Side-chain swaps in a minibinder against an archaeal PIN domain protein

The target was the ribonuclease PIN domain-containing protein of a Candidatus Verstraetearchaeota archaeon.

Target sequence: MCDEIYVLDTSAILYGVNVGELSGKVVMSRRASNEVISKREILDFYVSVGKIEVIDPCEAHVKRILEVAKATGDLPYLTEADVDTLALALRYLEEGKKVTLISDDFSVQNVARKVGIPYKPIATQGIKYEISWVVYCPGCKAVYVKAGKIGVCPRCGHVLSRKAIKKLKLRS

Starting binder: QSIFERYKNREGLYEEIDYLLSRLEKKGIDVKAFLRYYKYFKEEKNDEGLKDIISVLYEFLNQ

Co-folded model of the target and the binder:
């Protein structure tokens, strides 16, 4: 089974990436998660329900990222949290996972490109799907587009239910 | 009118969360963390948090 991993920096949480719509494991470094002050309760919710896992990177990967960032000239523009985020993404890449780093920071993206970490801007990821509900009858399978109070099917009398239909955005 | 329009008011968010939580409970999924943050975001009138709860609830139901 494909294990897709999304690695988020601090900005992804602050700018409202829809973490719940990311299909796969979502991770943040400890330093990046600790930088979240505004919207802290949103992050805490995701961690509490197991959608985001907070993980420290290995020292070996941190050192590798530092070496690459020095070589690219990006090191002065990276925080320790940025380095940890890159190191975490590098770990999963080297474990053979399908990893996507979500960040708008140019220096983070430049280092990611150099080491081969796939990355995407925040604006193109986590854009919330419009969730569309239909009301359907599980007895006769009739579908009623106009959602409202759940009641009894006018065709067969069975108790109506809701069925979620996702509308994909172009960026999803 | 779009089903999406129901999420424009807070009462619609509460109704959707209540329904989705009932669905998760019937599937045997532990909802304690959802209930704790639902109460918190409701008391704080945090519509962004309520919408985030809805997004994760749909993910769990659509597994």
């Amino acid at each position: 089974m494909c294990d897709e991993i999304y690695v988020l920096d601090t900005s992804a949480i602050l700018y409202g990436v829809n973490v719940g719509e990311l299909s796969g494991k979502v991770v943040m470094s400890r330093r990046a998660s600790n930088e979240v002050i505004s919207k802290r309760e949103i992050l805490d919710f995701y961690v509490s329900v197991g959608k985001i896992e907070v993980i420290d990177p290995c020292e070996a990967h941190v050192k590798r990222i530092l070496e690459v960032a020095k070589a690219t000239g990006d090191l002065p523009y990276l925080t320790e949290a940025d380095v940890d985020t890159l190191a975490l993404a590098l770990r999963y890449l080297e474990e053979g996972k399908k990893v996507t780093l979500i960040s708008d920071d140019f220096s983070v993206q430049n280092v990611a490109r150099k080491v081969g970490i796939p990355y995407k801007p925040i604006a193109t990821q986590g854009i919330k799907y419009e969730i569309s509900w239909v009301v359907y009858c599980p007895g006769c399978k009739a579908v009623y587009v106009k959602a409202g109070k759940i009641g009894v099917c006018p065709r067969c009398g069975h108790v109506l239910s809701r069925k979620a239909i996702k509308k994909l955005k172009l960026r999803s | 009118q779009s089903i999406f329009e129901r999420y424009k008011n807070r009462e619609g968010l509460y109704e959707e969360i209540d329904y989705l939580l009932s669905r998760l409970e019937k599937k045997g999924i532990d909802v304690k963390a959802f209930l704790r943050y639902y109460k918190y975001f409701k008391e704080e009138k945090n519509d962004e948090g309520l919408k985030d709860i809805i997004s994760v609830l749909y993910e769990f139901l659509n597994q």

All structures and outcomes described here were computed by structure prediction, not measured, and real binding may differ.

Design 1. The D52A variant was assessed, and the predicted verdict was strongly beneficial. In helix 4, the binder's Asp52 had hydrogen-bonded to the target's Tyr46 and rested against it. Alanine gave up the bond but touched both Tyr46 and Phe45, suggesting that this aromatic patch suited a methyl group better than a carboxylate, which is costly to bury. This design became the baseline.

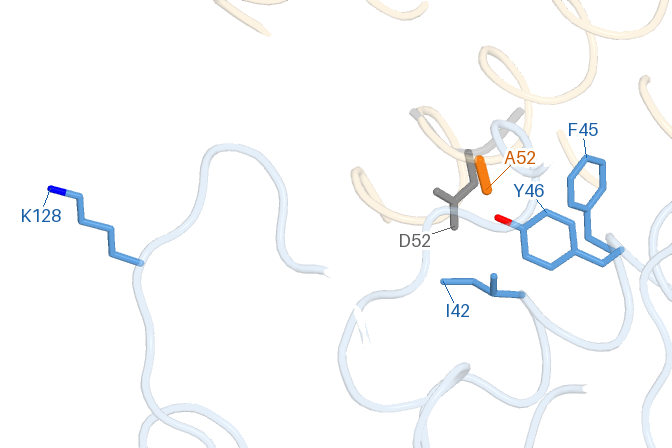
D52A (old side chain gray, new orange) beside the target's Ile42, Phe45, Tyr46 and Lys128 (blue). Here and below, any dashes link polar atoms that lie close in one sampled model; the text goes by what most predictions agree on, which may be fewer bonds.

Design 2. Put simply, F34I with A52Q was predicted to loosen binding. In helix 3, Ile34 only grazed the target's Phe45 and Val49, which phenylalanine had covered. Gln52 hydrogen-bonded to the target's Tyr46 and reached Asn18 but lost Phe45, and the binder shifted. Poorer coverage of Phe45, from either swap, may have been responsible. Neither was kept.

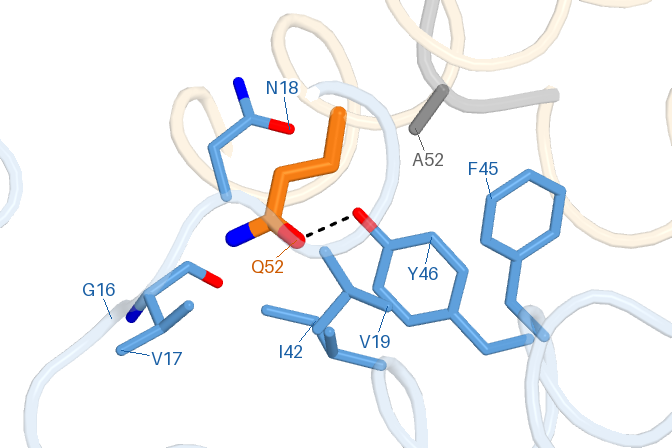
A52Q near the target's Asn18, Phe45 and Tyr46.

Design 3. Two changes were made, F34Y and E59F, and the predicted outcome for binding was an improvement. Tyr34 retained the contacts with the target's Phe45 and Val49. In helix 4, Phe59 traded a salt bridge with the target's Lys51 for packing against that lysine and Ser23, while the binder's Ala33 drew away from the target's Ser48. A ring lying along the lysine's hydrocarbon stem may have helped, although neither swap was tested alone. Both entered the baseline.

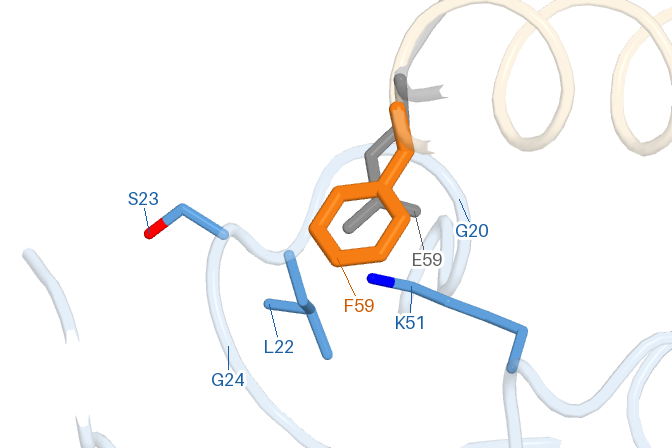
E59F near the target's Leu22, Ser23 and Lys51.

Design 4. The binder was changed by E48N and F59Q, and severe impairment of binding was predicted. The binder's Glu48, in helix 4, had formed a salt bridge with the target's Lys39 and leaned on Ile42; the shorter, neutral asparagine merely brushed Ile42. Gln59 replaced ring packing with hydrogen bonds to the target's Lys51 and Leu22 backbone, which apparently could not offset the combined losses. The baseline stood.

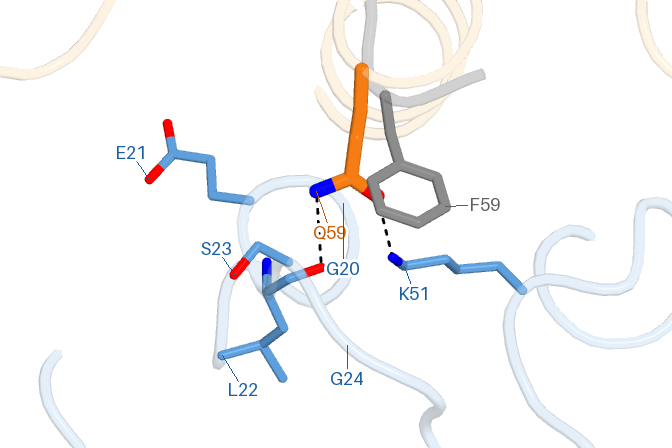
F59Q near the target's Leu22, Ser23 and Lys51.

Design 5. When S55N was modeled, the complex was destabilized. The binder's Ser55, in helix 4, had sat against the target's Gly20. Asparagine hydrogen-bonded to the target's Asn18 instead, and the binder moved. Close approach to this glycine probably favored the smaller side chain, and serine was retained.

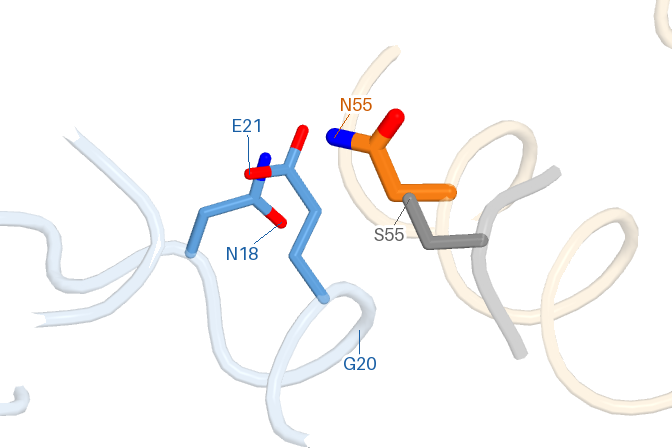
S55N near the target's Asn18, Gly20 and Glu21.

Design 6. For K51R, the predicted verdict was inconsequential. Neither lysine nor arginine at this helix 4 position of the binder made lasting contact with the target, and the positive charge was conserved. The baseline kept lysine.

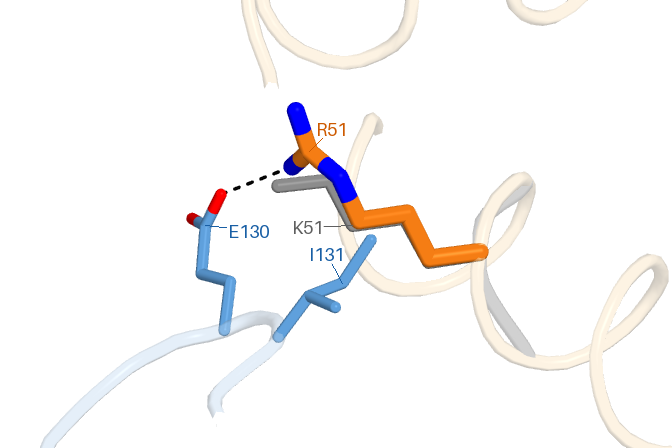
K51R near the target's Glu130 and Ile131, with the old binder laid onto the new pose.

Design 7. With F4H and A33N, the binder was expected to hold about as tightly as before. In helix 1, His4 skimmed the target's Asn18 and Glu21, as phenylalanine had. In helix 3, Asn33 turned a marginal contact with the target's Ser48 into packing and a hydrogen bond to its backbone. Such a bond at the rim may only have replaced one to water. Neither swap was adopted.

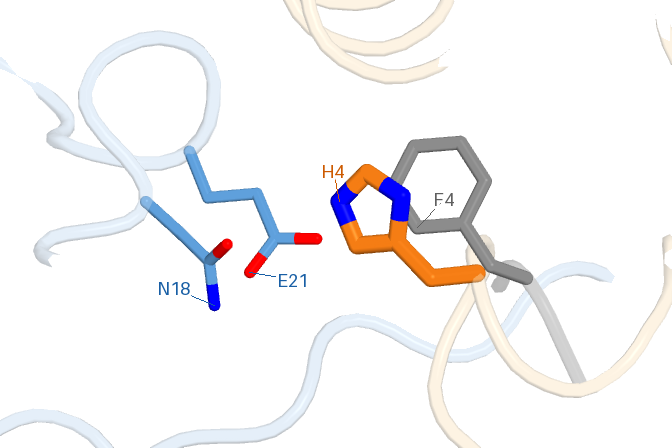
F4H near the target's Asn18 and Glu21, with the old binder laid onto the new pose.

Design 8. The swaps G49L and V56H were made in helix 4, and the predicted outcome was a steep decline in binding. Leu49 pressed on the target's Ile42, which glycine had scarcely touched, and His56 added the target's Val49 to valine's contacts with Phe45, Tyr46 and Lys51. The binder shifted and gained contacts elsewhere, but its Phe41, Glu48 and Ala52 lost their packing on the target's Ile42, Lys39 and Phe45, respectively. The added bulk plausibly pried the helix from its seat. Both swaps were discarded.

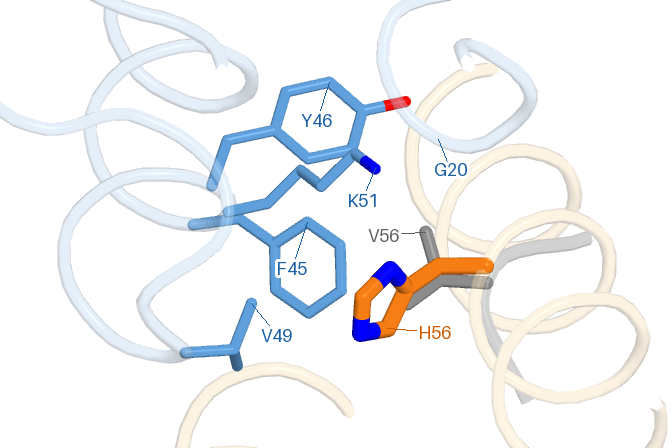
V56H near the target's Phe45, Tyr46, Val49 and Lys51, with the old binder laid onto the new pose.

Design 9. Helix 3 was changed by Y37N and F41I, and what followed was a large predicted impairment. The binder's Tyr37 had lain against the target's Asp44 and Phe45, and its Phe41 against Glu41, Ile42 and Phe45. The variant could not be placed reliably, so its contacts were unknown. At least one of the rings was probably needed as an anchor, and both stayed in the baseline.

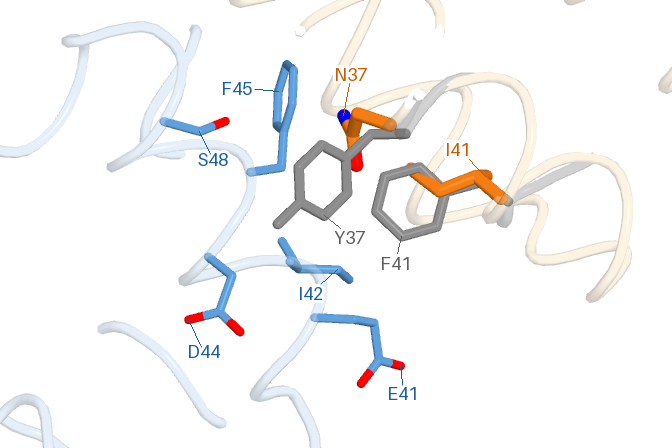
Y37N and F41I near the target's Glu41, Ile42, Asp44 and Phe45, with the variant laid onto the earlier design's pose.

Design 10. When A52I and F60M were modeled in helix 4, the complex became less stable. Ile52 kept the target's Phe45 and Tyr46 and added Asn18, while Met60 lost phenylalanine's faint contacts with the target's Val49, Gly50 and Lys51. The binder's Ser55 and Val56 also parted from the target's Gly20 and Lys51, respectively. Like glutamine, isoleucine may have been too large at position 52, though neither was tested alone. The baseline was unchanged.

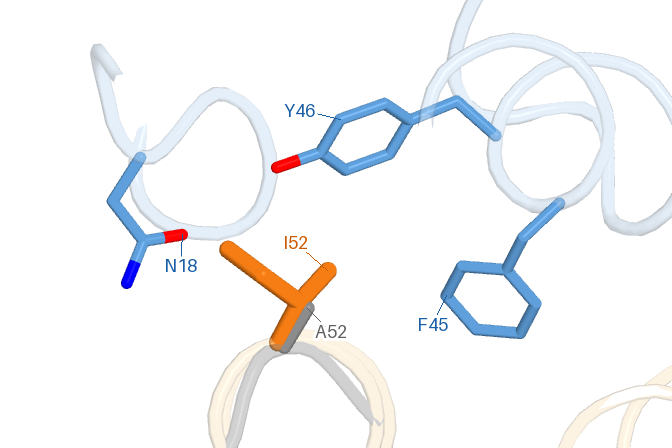
A52I near the target's Asn18, Phe45 and Tyr46, with the old binder laid onto the new pose.

Design 11. The K27R variant was judged detrimental to predicted binding. Neither residue at this helix 2 position engaged the target steadily, yet the binder shifted and its Phe59 left the target's Lys51. The contacts did not explain how so conservative a swap caused this, and it was dropped.

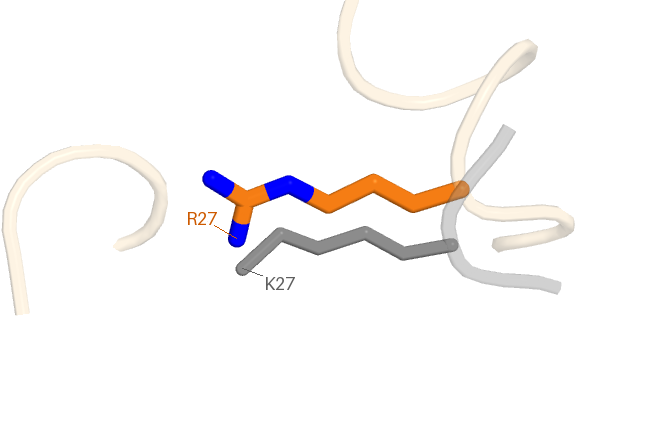
K27R, with no target residue close enough to be drawn.

Design 12. Put simply, E44K with N46D was predicted to tighten binding. Position 44, in helix 3, made no persistent target contact before or after. In the following loop, Asp46 grazed the target's Ile42, whereas asparagine had grazed Glu41 as well. The binder's Lys51 newly packed against the target's Asn18. The redistributed charge may have adjusted the fit, but the contacts offered no clear explanation. Both swaps joined the baseline.

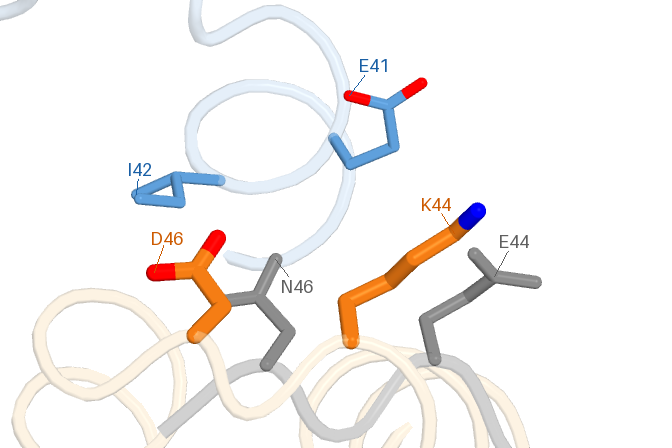
N46D and E44K near the target's Glu41 and Ile42.

Design 13. The swap S22A was made in helix 2, and the predicted outcome was essentially no change. Neither side chain held a contact with the target, so removing the hydroxyl presumably mattered little. Serine remained.

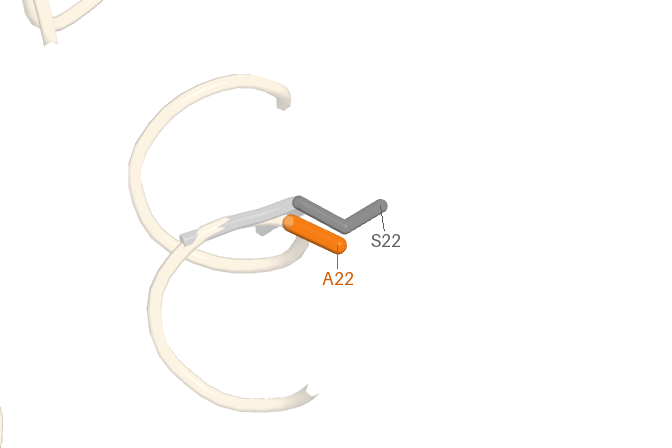
S22A, with no target residue near enough to be drawn.

Design 14. The binder was altered by D46A and I53F, and binding was predicted to suffer greatly. Ala46 lost the loop's light touch on the target's Ile42. In helix 4, Phe53 met the target's Phe45 as isoleucine had, but the binder moved. Despite some new contacts, its Tyr34, Lys51 and Val56 came off the target's Phe45, Asn18 and Lys51, respectively. Crowding around Phe45, loss of the aspartate or both could have been responsible. The baseline was retained.

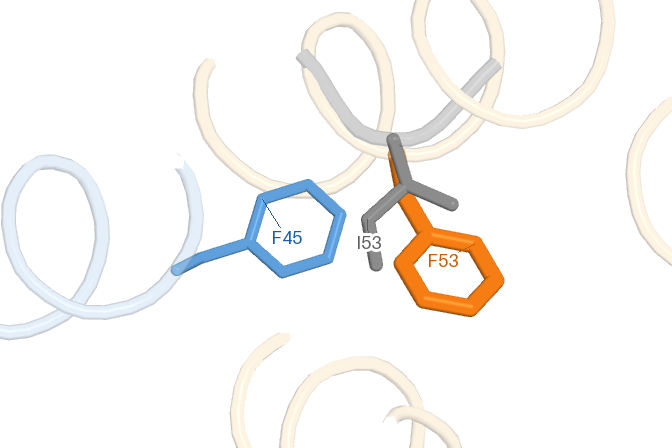
I53F beside the target's Phe45.

Design 15. When G49I and I53V were modeled in helix 4, the complex was weakened. Ile49 hardly reached the target's Ile42, and Val53 still met Phe45. The binder's Phe60 gained packing on the target's Val49, Gly50 and Lys51, but its Glu48 lost both Ile42 and the salt bridge to Lys39. As with leucine, bulk at position 49 may have disturbed the neighboring glutamate, though both cases included a second swap. Neither change was kept.

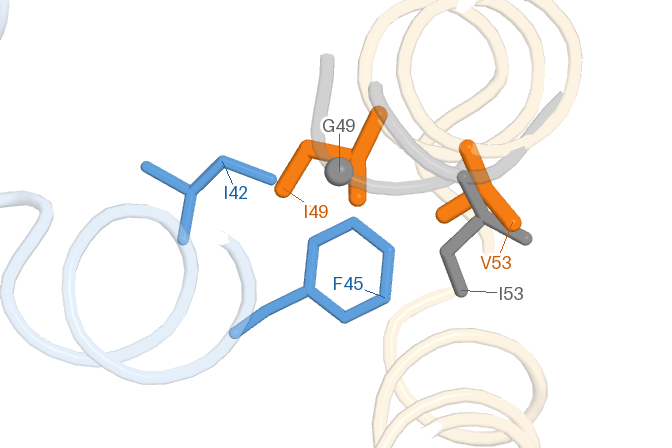
I53V and G49I near the target's Ile42 and Phe45.

Design 16. For A33L with Y40R, both in helix 3, the predicted verdict was detrimental. Leu33 packed against the target's Ser48 and Val49, which alanine had only brushed, and Arg40 added a salt bridge to tyrosine's contact with the target's Glu41. However, the binder shifted, reaching the target's Trp133 while its Lys51 left Asn18. The local gains perhaps came at the expense of the overall fit, and the baseline stood.

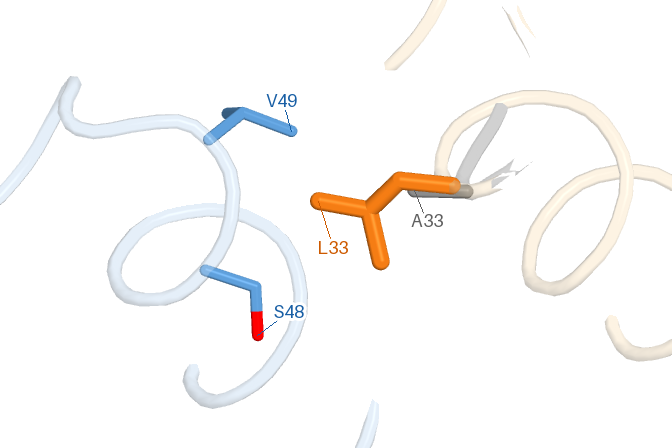
A33L near the target's Ser48 and Val49, with the old binder laid onto the new pose.

The best design overall was design 12, carrying F34Y, E44K, N46D, D52A and E59F. It was predicted to bind far better than the starting binder, through a confidently modeled interface.

Final binder: QSIFERYKNREGLYEEIDYLLSRLEKKGIDVKAYLRYYKYFKEKKDDEGLKAIISVLYFFLNQ

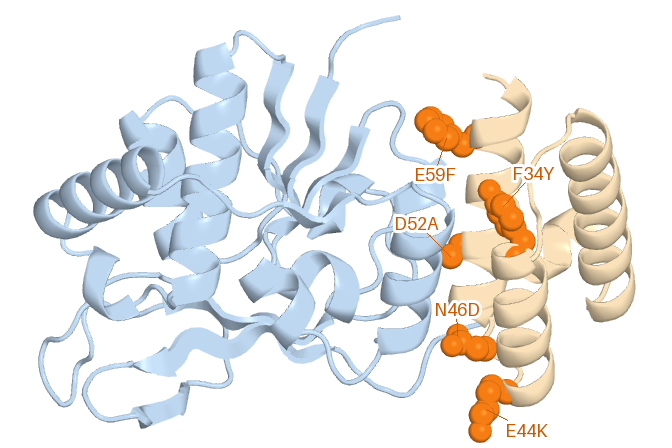
The whole final complex, with the target pale blue, the binder pale orange and side chains that differ from the start as orange spheres.

The predictions favored a binder whose helices 3 and 4 enclosed the target's Phe45 and neighboring Ile42, Tyr46 and Val49. Helix 3 supplied aromatic rings at positions 34, 37, 40 and 41. Helix 4 supplied compact nonpolar residues, Ala52, Ile53 and Val56, with alanine in place of aspartate the clearest single gain. At the edges, the preferred designs had glutamate at 48 facing the target's Lys39, a small serine at 55 against its Gly20 and phenylalanine at 59 on its Ser23 and Lys51. Lys44 and Asp46 were favored as a pair, for unclear reasons.

The changes to avoid, inferred mostly from paired swaps, were removing the rings at 34, 37, 41 or 59, losing the acid at 48, and adding bulk at 49, 52, 53, 55 or 56. Extra hydrogen bonds or salt bridges did not ensure better predicted binding, which seemed to depend more on a close, undisturbed fit around the target's Phe45.